Client: The target is the DUF7417 domain-containing protein: MTDSIEADEAPPKRHMTTLEACLICEGEKEADEATVLEAWAYLIRTGVVWSLQGFYGRTAADLIEGGTISRDGKVLV

The starting nanobody is: QVQLVESGGGLVQPGGSLRLSCVDSRSIGLVIASNWYRQAPGKERELVAALYLSGRTKYADSVKGRFTISRDNAKNTVYLQMRDLKPEDTAVYYCNLERATLSSGDPWGQGTQVTVSS

Co-folded model of the target and the binder:
Amino acid sequence: MTDSIEADEAPPKRHMTTLEACLICEGEKEADEATVLEAWAYLIRTGVVWSLQGFYGRTAADLIEGGTISRDGKVLV
Amino acid sequence: QVQLVESGGGLVQPGGSLRLSCVDSRSIGLVIASNWYRQAPGKERELVAALYLSGRTKYADSVKGRFTISRDNAKNTVYLQMRDLKPEDTAVYYCNLERATLSSGDPWGQGTQVTVSS
């Protein structure tokens, strides 16, 4: 192997996908609390959360109203 | 499987105080809000108080300044401290938890009766 930068040999950090975020929010994929909040933040930030079934919109609205996640999709807690 | 148990209700005179408790025996999901609702005879269930994960609170106008919601995470218990009680506060009080992950539900408990009578 050549004298490559460590990034070339390390697997890239997996980017959260919409599918993965939905599986986490639905409880189908186990995740710690921080990751659950980041999944919601992702769906809010991308705007996808408002296009999904009603559970998503209601929960996102409560997270925002309650000050847990900003409207821009930033975790505030 | 009943997961929420309310207690602390009773008969009290106007101006009195009561502290309601709600024990959550389940350890599932992240709770994003803890709520107290009440239902008087012939009326719909109404939100009385909410405590959000952030620490932000929300109260019905009719109880603002008299009721305080809080939570003891070590005991998995949500409290509603009620002061300066009025006959209009007479109702069955229910607690309810909102979780961050989809759930088949936290069913309503039996509630705890609060009766304020002169």
């Amino acid at each position: 192997m050549t004298d490559s930068i460590e990034a070339d040999e390390a697997p890239p950090k997996r980017h959260m996908t919409t599918l993965e975020a939905c599986l986490i929010c639905e409880g189908e994929k186990e995740a710690d609390e921080a990751t659950v909040l980041e999944a919601w933040a992702y769906l809010i930030r991308t705007g996808v959360v408002w296009s999904l079934q009603g559970f998503y919109g209601r929960t996102a609205a409560d997270l925002i109203e309650g000050g847990t996640i900003s409207r821009d999709g930033k975790v505030l807690v | 499987q009943v997961q929420l148990v309310e207690s602390g209700g009773g008969l009290v005179q106007p101006g009195g105080s009561l502290r309601l408790s709600c024990v959550d025996s389940r350890s599932i999901g992240l709770v994003i809000a803890s709520n107290w609702y009440r239902q008087a005879p012939g009326k719909e269930r109404e939100l009385v108080a909410a405590l959000y994960l952030s620490g932000r609170t929300k109260y019905a106008d009719s109880v603002k300044g008299r009721f305080t919601i809080s939570r003891d995470n070590a005991k998995n218990t949500v409290y509603l401290q009620m002061r300066d009680l009025k006959p209009e506060d007479t109702a069955v009080y229910y607690c309810n938890l909102e979780r961050a992950t989809l759930s088949s539900g936290d069913p309503w408990g039996q509630g705890t009766q609060v009766t304020v009578s002169s």

Consultant: All the structures and binding effects discussed here are predicted by computation, not measured.

Client: The first round is A100F, numbering sequentially along each chain. Ala100, in the binder's CDR3, hydrogen-bonds through its backbone to the target's Trp40. What happens?

Consultant: The modelled interaction gets much weaker. Phenylalanine keeps that bond and meets the target's Val36 and Leu37, but its ring is probably too bulky to sit comfortably against their helix.

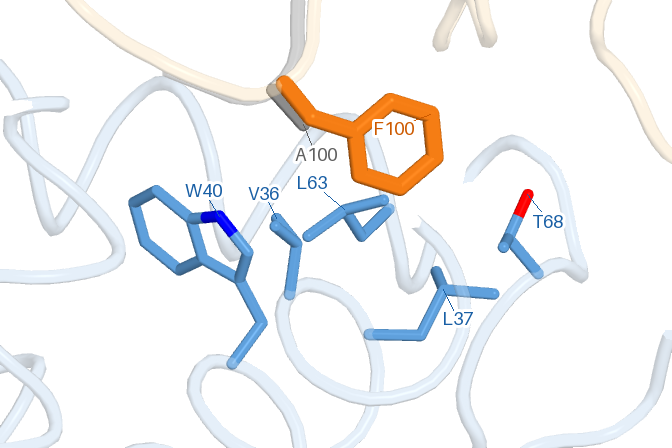
A100F beside target Val36, Leu37 and Trp40, with the old side chain gray, the new one orange and target residues blue. These views use one predicted model apiece and draw its polar contacts as dashes; the discussion ignores those that don't recur across predictions.

Client: What about L53N in CDR2? The leucine only grazes the target's Leu37, Thr68 and Val77.

Consultant: It ranks lower than the starting design, which remains our template. Asparagine gains a hydrogen bond to target Thr68, but that may not repay the cost of moving an amide from water into largely nonpolar surroundings.

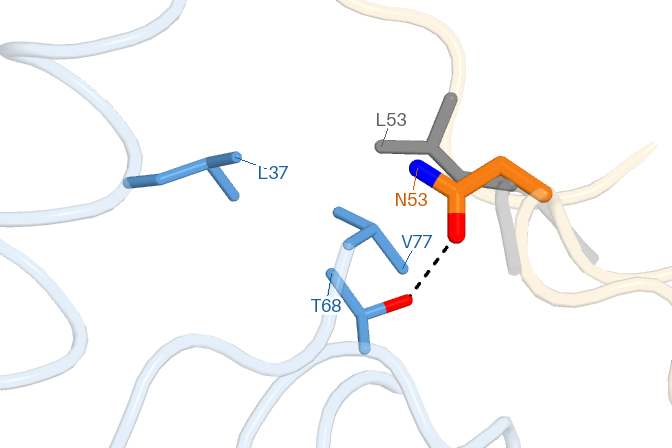
L53N near target Leu37, Thr68 and Val77.

Client: In CDR1, Leu30 rests against the target's Glu33 and Leu37. How does L30H fare?

Consultant: It scores far below the template. No reliable binding position emerges, so the new contacts are unknown. The more polar histidine may be a poor substitute for leucine's greasy surface.

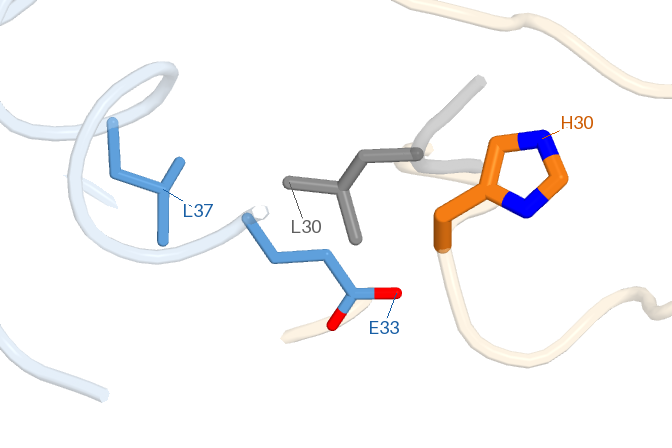
L30H laid onto the template's pose, beside target Glu33 and Leu37.

Client: And S54D? Ser54 in CDR2 hydrogen-bonds to the backbone of target Gly66 and touches Gly67.

Consultant: This is expected to be a much weaker binder, again with an uncertain placement. One possibility is that a negative charge is unwelcome beside the target's backbone carbonyls.

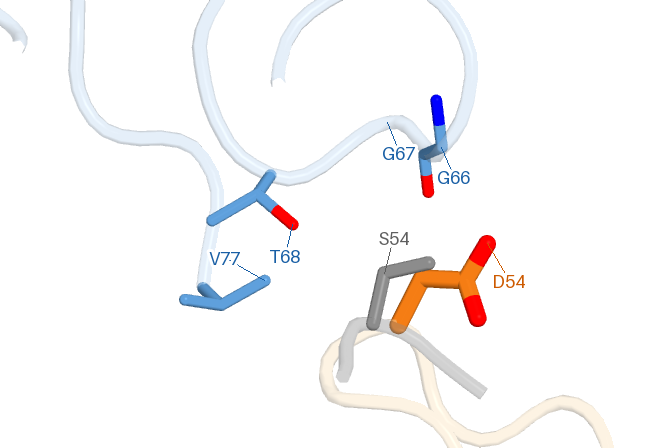
S54D near target Gly66, Gly67 and Thr68.

Client: Leu102 in CDR3 shares a backbone hydrogen bond with target Cys25 and lies against Glu26 and Phe55. What does L102R do?

Consultant: It is expected to enhance affinity, and it becomes the template. Arginine preserves those contacts while adding a salt bridge to the target's Glu26 and a hydrogen bond to its Gln53. Its long stem probably stands in for leucine while the charged tip reaches polar partners.

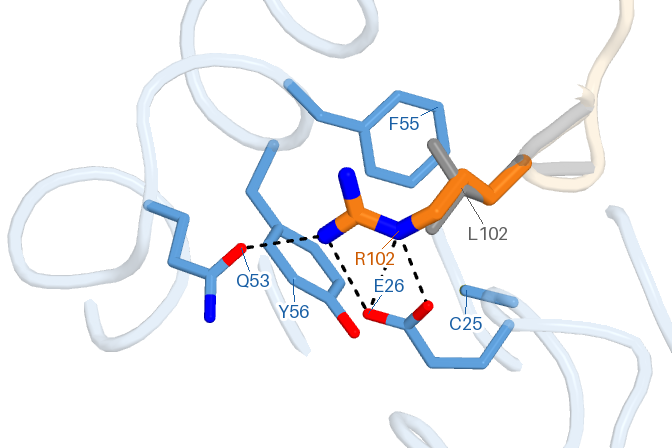
L102R among target Cys25, Glu26, Gln53 and Phe55.

Client: The next round pairs S54Q with R102H, replacing the serine bonded to target Gly66 and the arginine that engages target Glu26 and Gln53.

Consultant: The pair ranks lower. Glutamine trades the serine's contacts for one with target Val77, while histidine retains only those with target Cys25 and Phe55. Binder Tyr52 now touches target Asp62, and binder Lys58 loses its salt bridge to target Glu65. Lost polar bonds may explain the drop, but this round cannot separate the two changes.

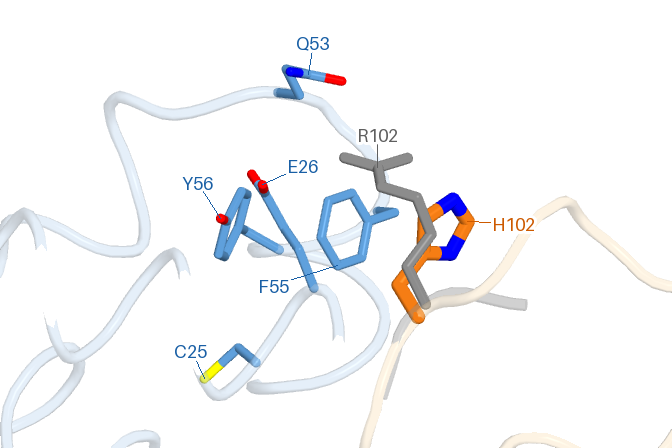
R102H with target Cys25, Glu26, Gln53 and Phe55.

Client: Ile32 in CDR1 leans on target Leu63. Does I32L matter?

Consultant: The ranking hardly moves, so the template keeps isoleucine. Leucine makes the same contact, suggesting either hydrophobic shape fits. Binder Leu53 gains contact with target Leu37, and binder Ser103 a backbone bond with target Glu26, without evident benefit.

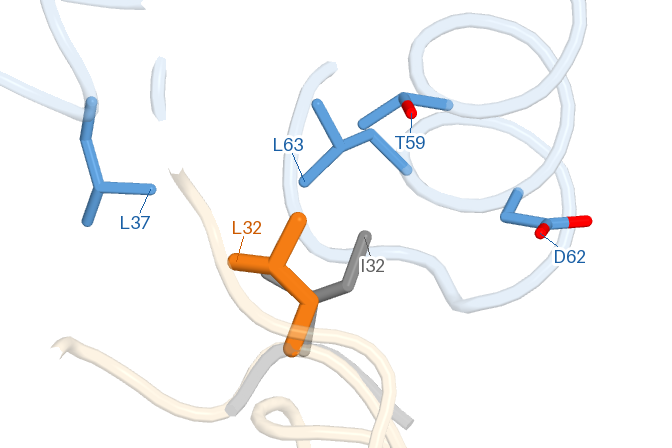
I32L beside target Asp62 and Leu63.

Client: How about E98R? Glu98 in CDR3 sits close to the target's Asp62, which is also negative.

Consultant: The modelled interaction gets stronger, and the change joins the template. Arginine forms a salt bridge with target Asp62 and a hydrogen bond with Thr59, while binder Ser103 bonds to the backbone of target Glu26. Relief of charge repulsion is a likely contributor.

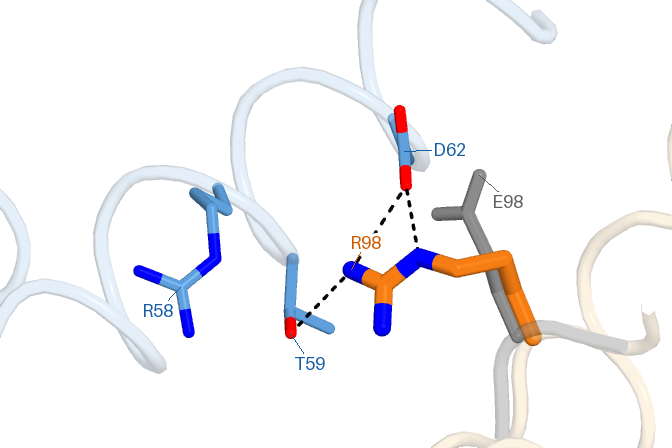
E98R near target Arg58, Thr59 and Asp62.

Client: A100L returns to the binder alanine whose backbone bonds to target Trp40. How does leucine do there?

Consultant: It ranks far lower. The bond survives and leucine touches the target's Glu33, Val36, Leu37 and Trp40, but binder Leu30 loses contact with target Leu37. As with phenylalanine, the added contacts probably reflect crowding of a small space.

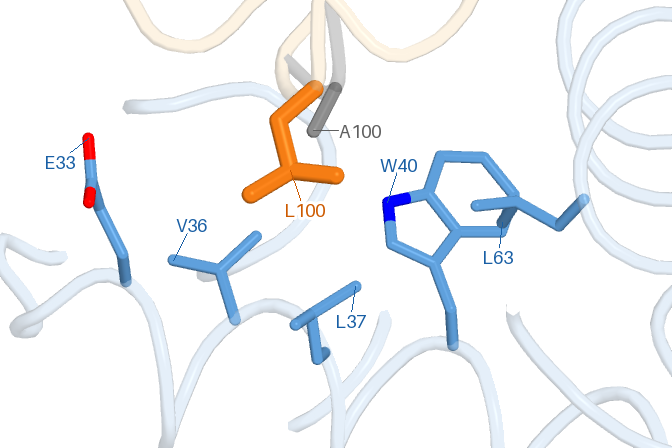
A100L against target Glu33, Val36, Leu37 and Trp40.

Client: Tyr52 in CDR2 lies over target Gly66. What comes of Y52H?

Consultant: It scores about level with the template and is not adopted. Histidine covers the same glycine, so a smaller flat ring seems sufficient.

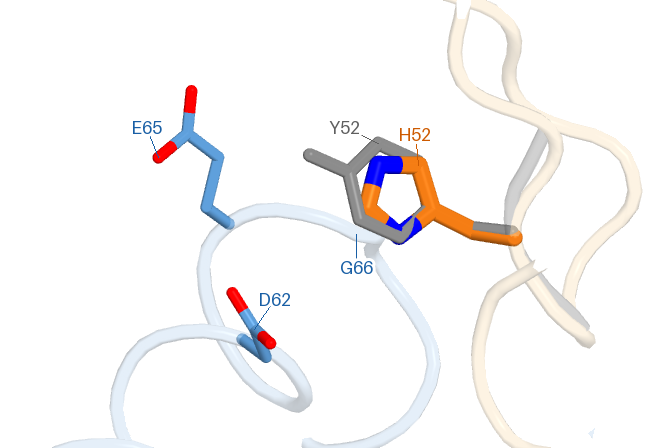
Y52H beside target Asp62, Glu65 and Gly66.

Client: What about R102H alone? The arginine's tip engages target Glu26 and Gln53.

Consultant: That is expected to reduce affinity. Histidine still bonds to target Cys25 and touches Glu26 and Phe55, but the salt bridge and the Gln53 bond disappear. Binder Thr101 also loses contact with target Gly27, and binder Ser103 its bonds to target Glu26. Arginine's reach and charge appear to matter.

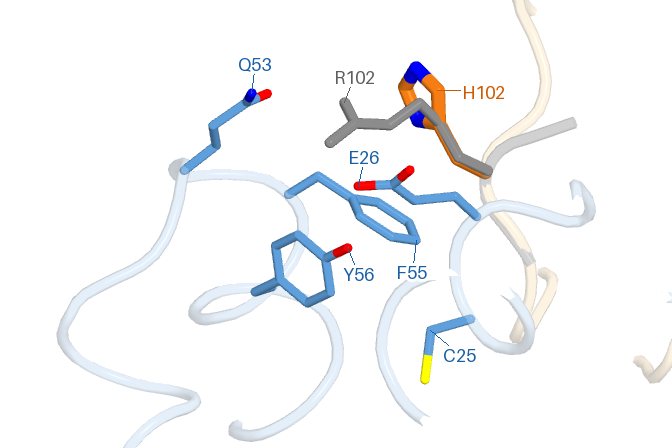
R102H near target Glu26, Gln53 and Phe55.

Client: Then come A33S and T101V together. Ala33 in CDR1 has no lasting target contact, and Thr101 in CDR3 touches target Cys25 and Gly27.

Consultant: The pair scores above the template, and both are carried forward. Serine hydrogen-bonds to target Asp62, while valine settles against target Val36 instead. Binder Ile32 and Arg98 now press on Asp62 too, and binder Leu53 on target Thr68, though binder Ser103 loses its bonds to target Glu26. The new hydrogen bond, the hydrophobic contact or both could be responsible.

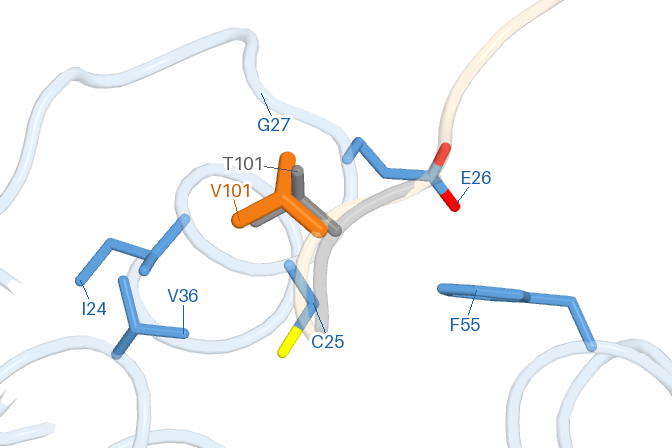
T101V among target Cys25, Gly27 and Val36.

Client: With binder Ser33 now bonded to target Asp62, what does S33G do?

Consultant: The modelled interaction gets weaker. Glycine finds no stable partner, and the contacts of binder Ile32 with target Asp62 and binder Leu53 with target Thr68 lapse. This suggests the hydroxyl helps, although glycine's flexibility could also contribute to the drop.

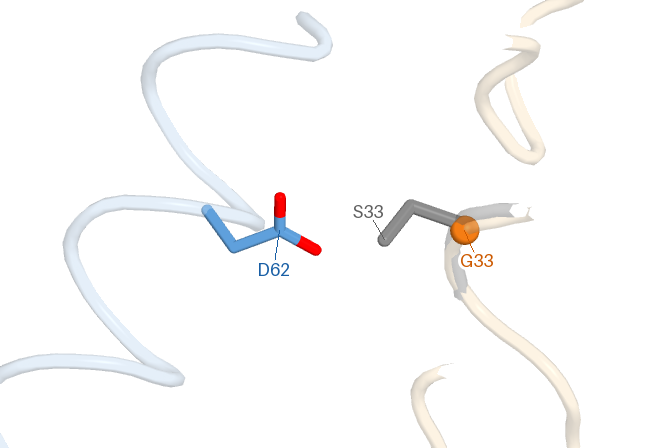
S33G beside target Asp62.

Client: And S54A, at the binder serine that bonds to the backbone of target Gly66?

Consultant: Predicted affinity is essentially unchanged, and serine stays. Alanine only brushes the target, and binder Leu53 slips off target Thr68. The hydrogen bond seems dispensable, so aspartate's earlier penalty more likely came from charge or size.

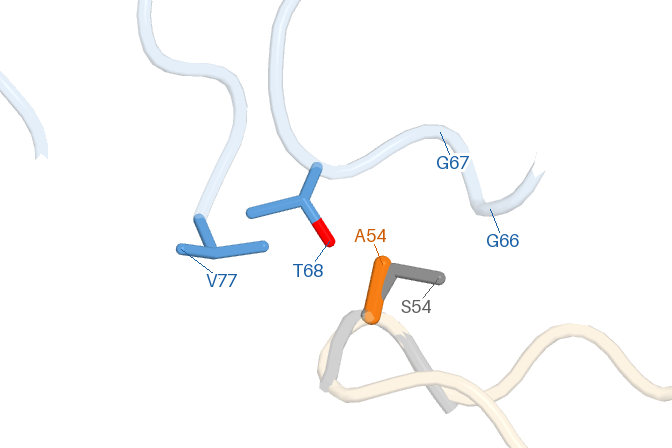
S54A near target Gly66, Gly67, Thr68 and Val77.

Client: Binder Arg98 forms a salt bridge with target Asp62 but also lies near the target's positive Arg58. How does R98T compare?

Consultant: It ranks about the same, leaving the template as it is. Threonine touches Asp62 with neither the bridge nor the like-charge pairing, and binder Leu53 again leaves target Thr68. The gain from E98R may therefore owe most to removing glutamate.

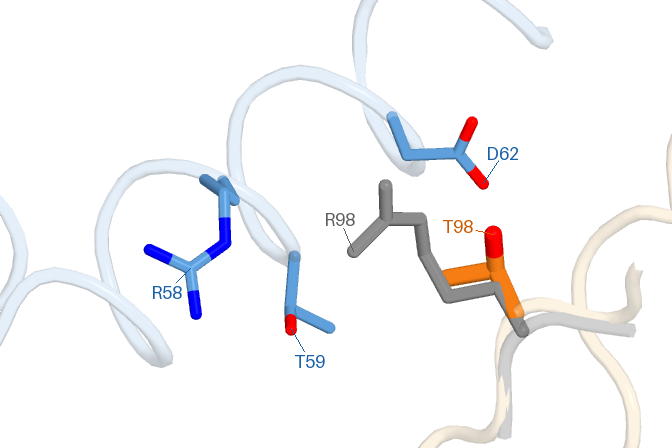
R98T with target Arg58, Thr59 and Asp62.

Client: In this template, binder Tyr52 contacts both Asp62 and Gly66 on the target. What about Y52W?

Consultant: The modelled interaction holds steady, and tyrosine is retained. Tryptophan spreads across target Asp62, Glu65 and Gly66 and hydrogen-bonds to Asp62's side chain and backbone, while binder Leu53 loses target Thr68. The contacts do not readily explain the lack of gain.

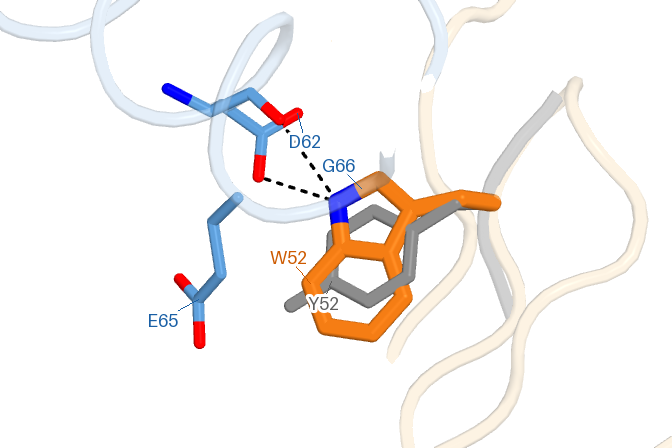
Y52W alongside target Asp62, Glu65 and Gly66.

Client: And Y52V, replacing that same ring over target Asp62 and Gly66?

Consultant: It is expected to be a far weaker binder. Valine reaches only Gly66, and target Asp62 also loses its hydrogen bond with binder Ser33 and its close fit with binder Ile32 and Arg98. New contacts from binder Leu30, Leu53 and Ser54 do not compensate. A flat ring may support this whole patch in a way that a short, branched side chain cannot.

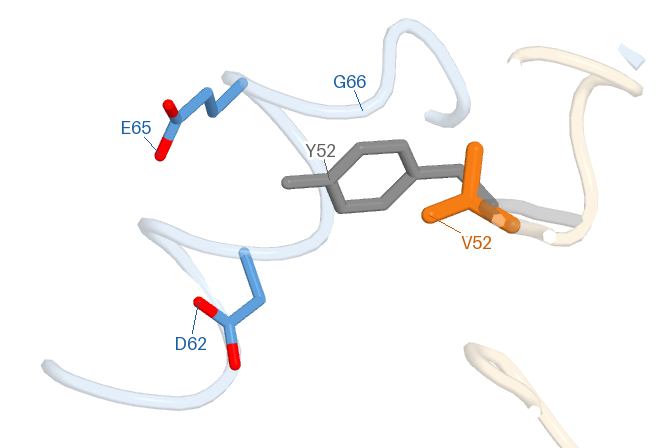
Y52V near target Asp62, Glu65 and Gly66.

Client: Which design comes out best overall?

Consultant: The one carrying A33S, E98R, T101V and L102R. It scores far above the starting nanobody, and its interface is predicted with confidence.

Its sequence is: QVQLVESGGGLVQPGGSLRLSCVDSRSIGLVISSNWYRQAPGKERELVAALYLSGRTKYADSVKGRFTISRDNAKNTVYLQMRDLKPEDTAVYYCNLRRAVRSSGDPWGQGTQVTVSS

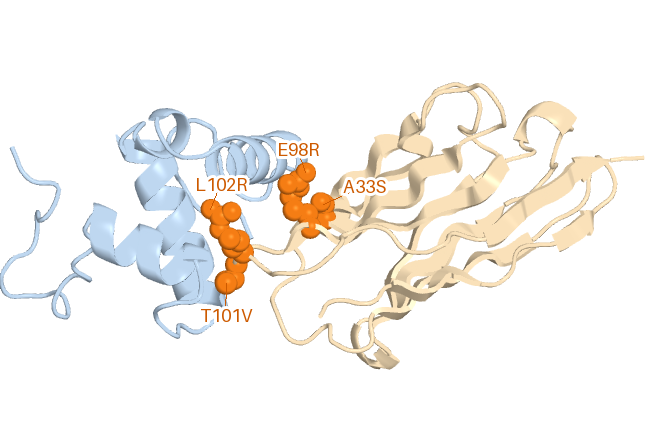
The final complex, with the target pale blue, the binder pale orange and side chains that differ from the start as orange spheres.

Client: So what does this target want from a binder?

Consultant: The predictions favor complementing its acidic residues. That means arginine at binder position 102, reaching target Glu26 and Gln53, and arginine or neutral threonine at 98, beside target Asp62. They also favor the combination of serine at 33, bonding to Asp62, and valine at 101, against target Val36.

Elsewhere on the binder, they favor leucine at 30 and 53, isoleucine or leucine at 32, an aromatic ring at 52, serine or alanine at 54, and a small alanine at 100. Binder Arg56 and Lys58 engage target Glu65 in the model, but their importance is untested. The things to avoid are negative charge at 54 or 98, polar replacements for the leucines at 30 and 53, loss of the ring at 52, and bulk at 100, even when it adds contacts.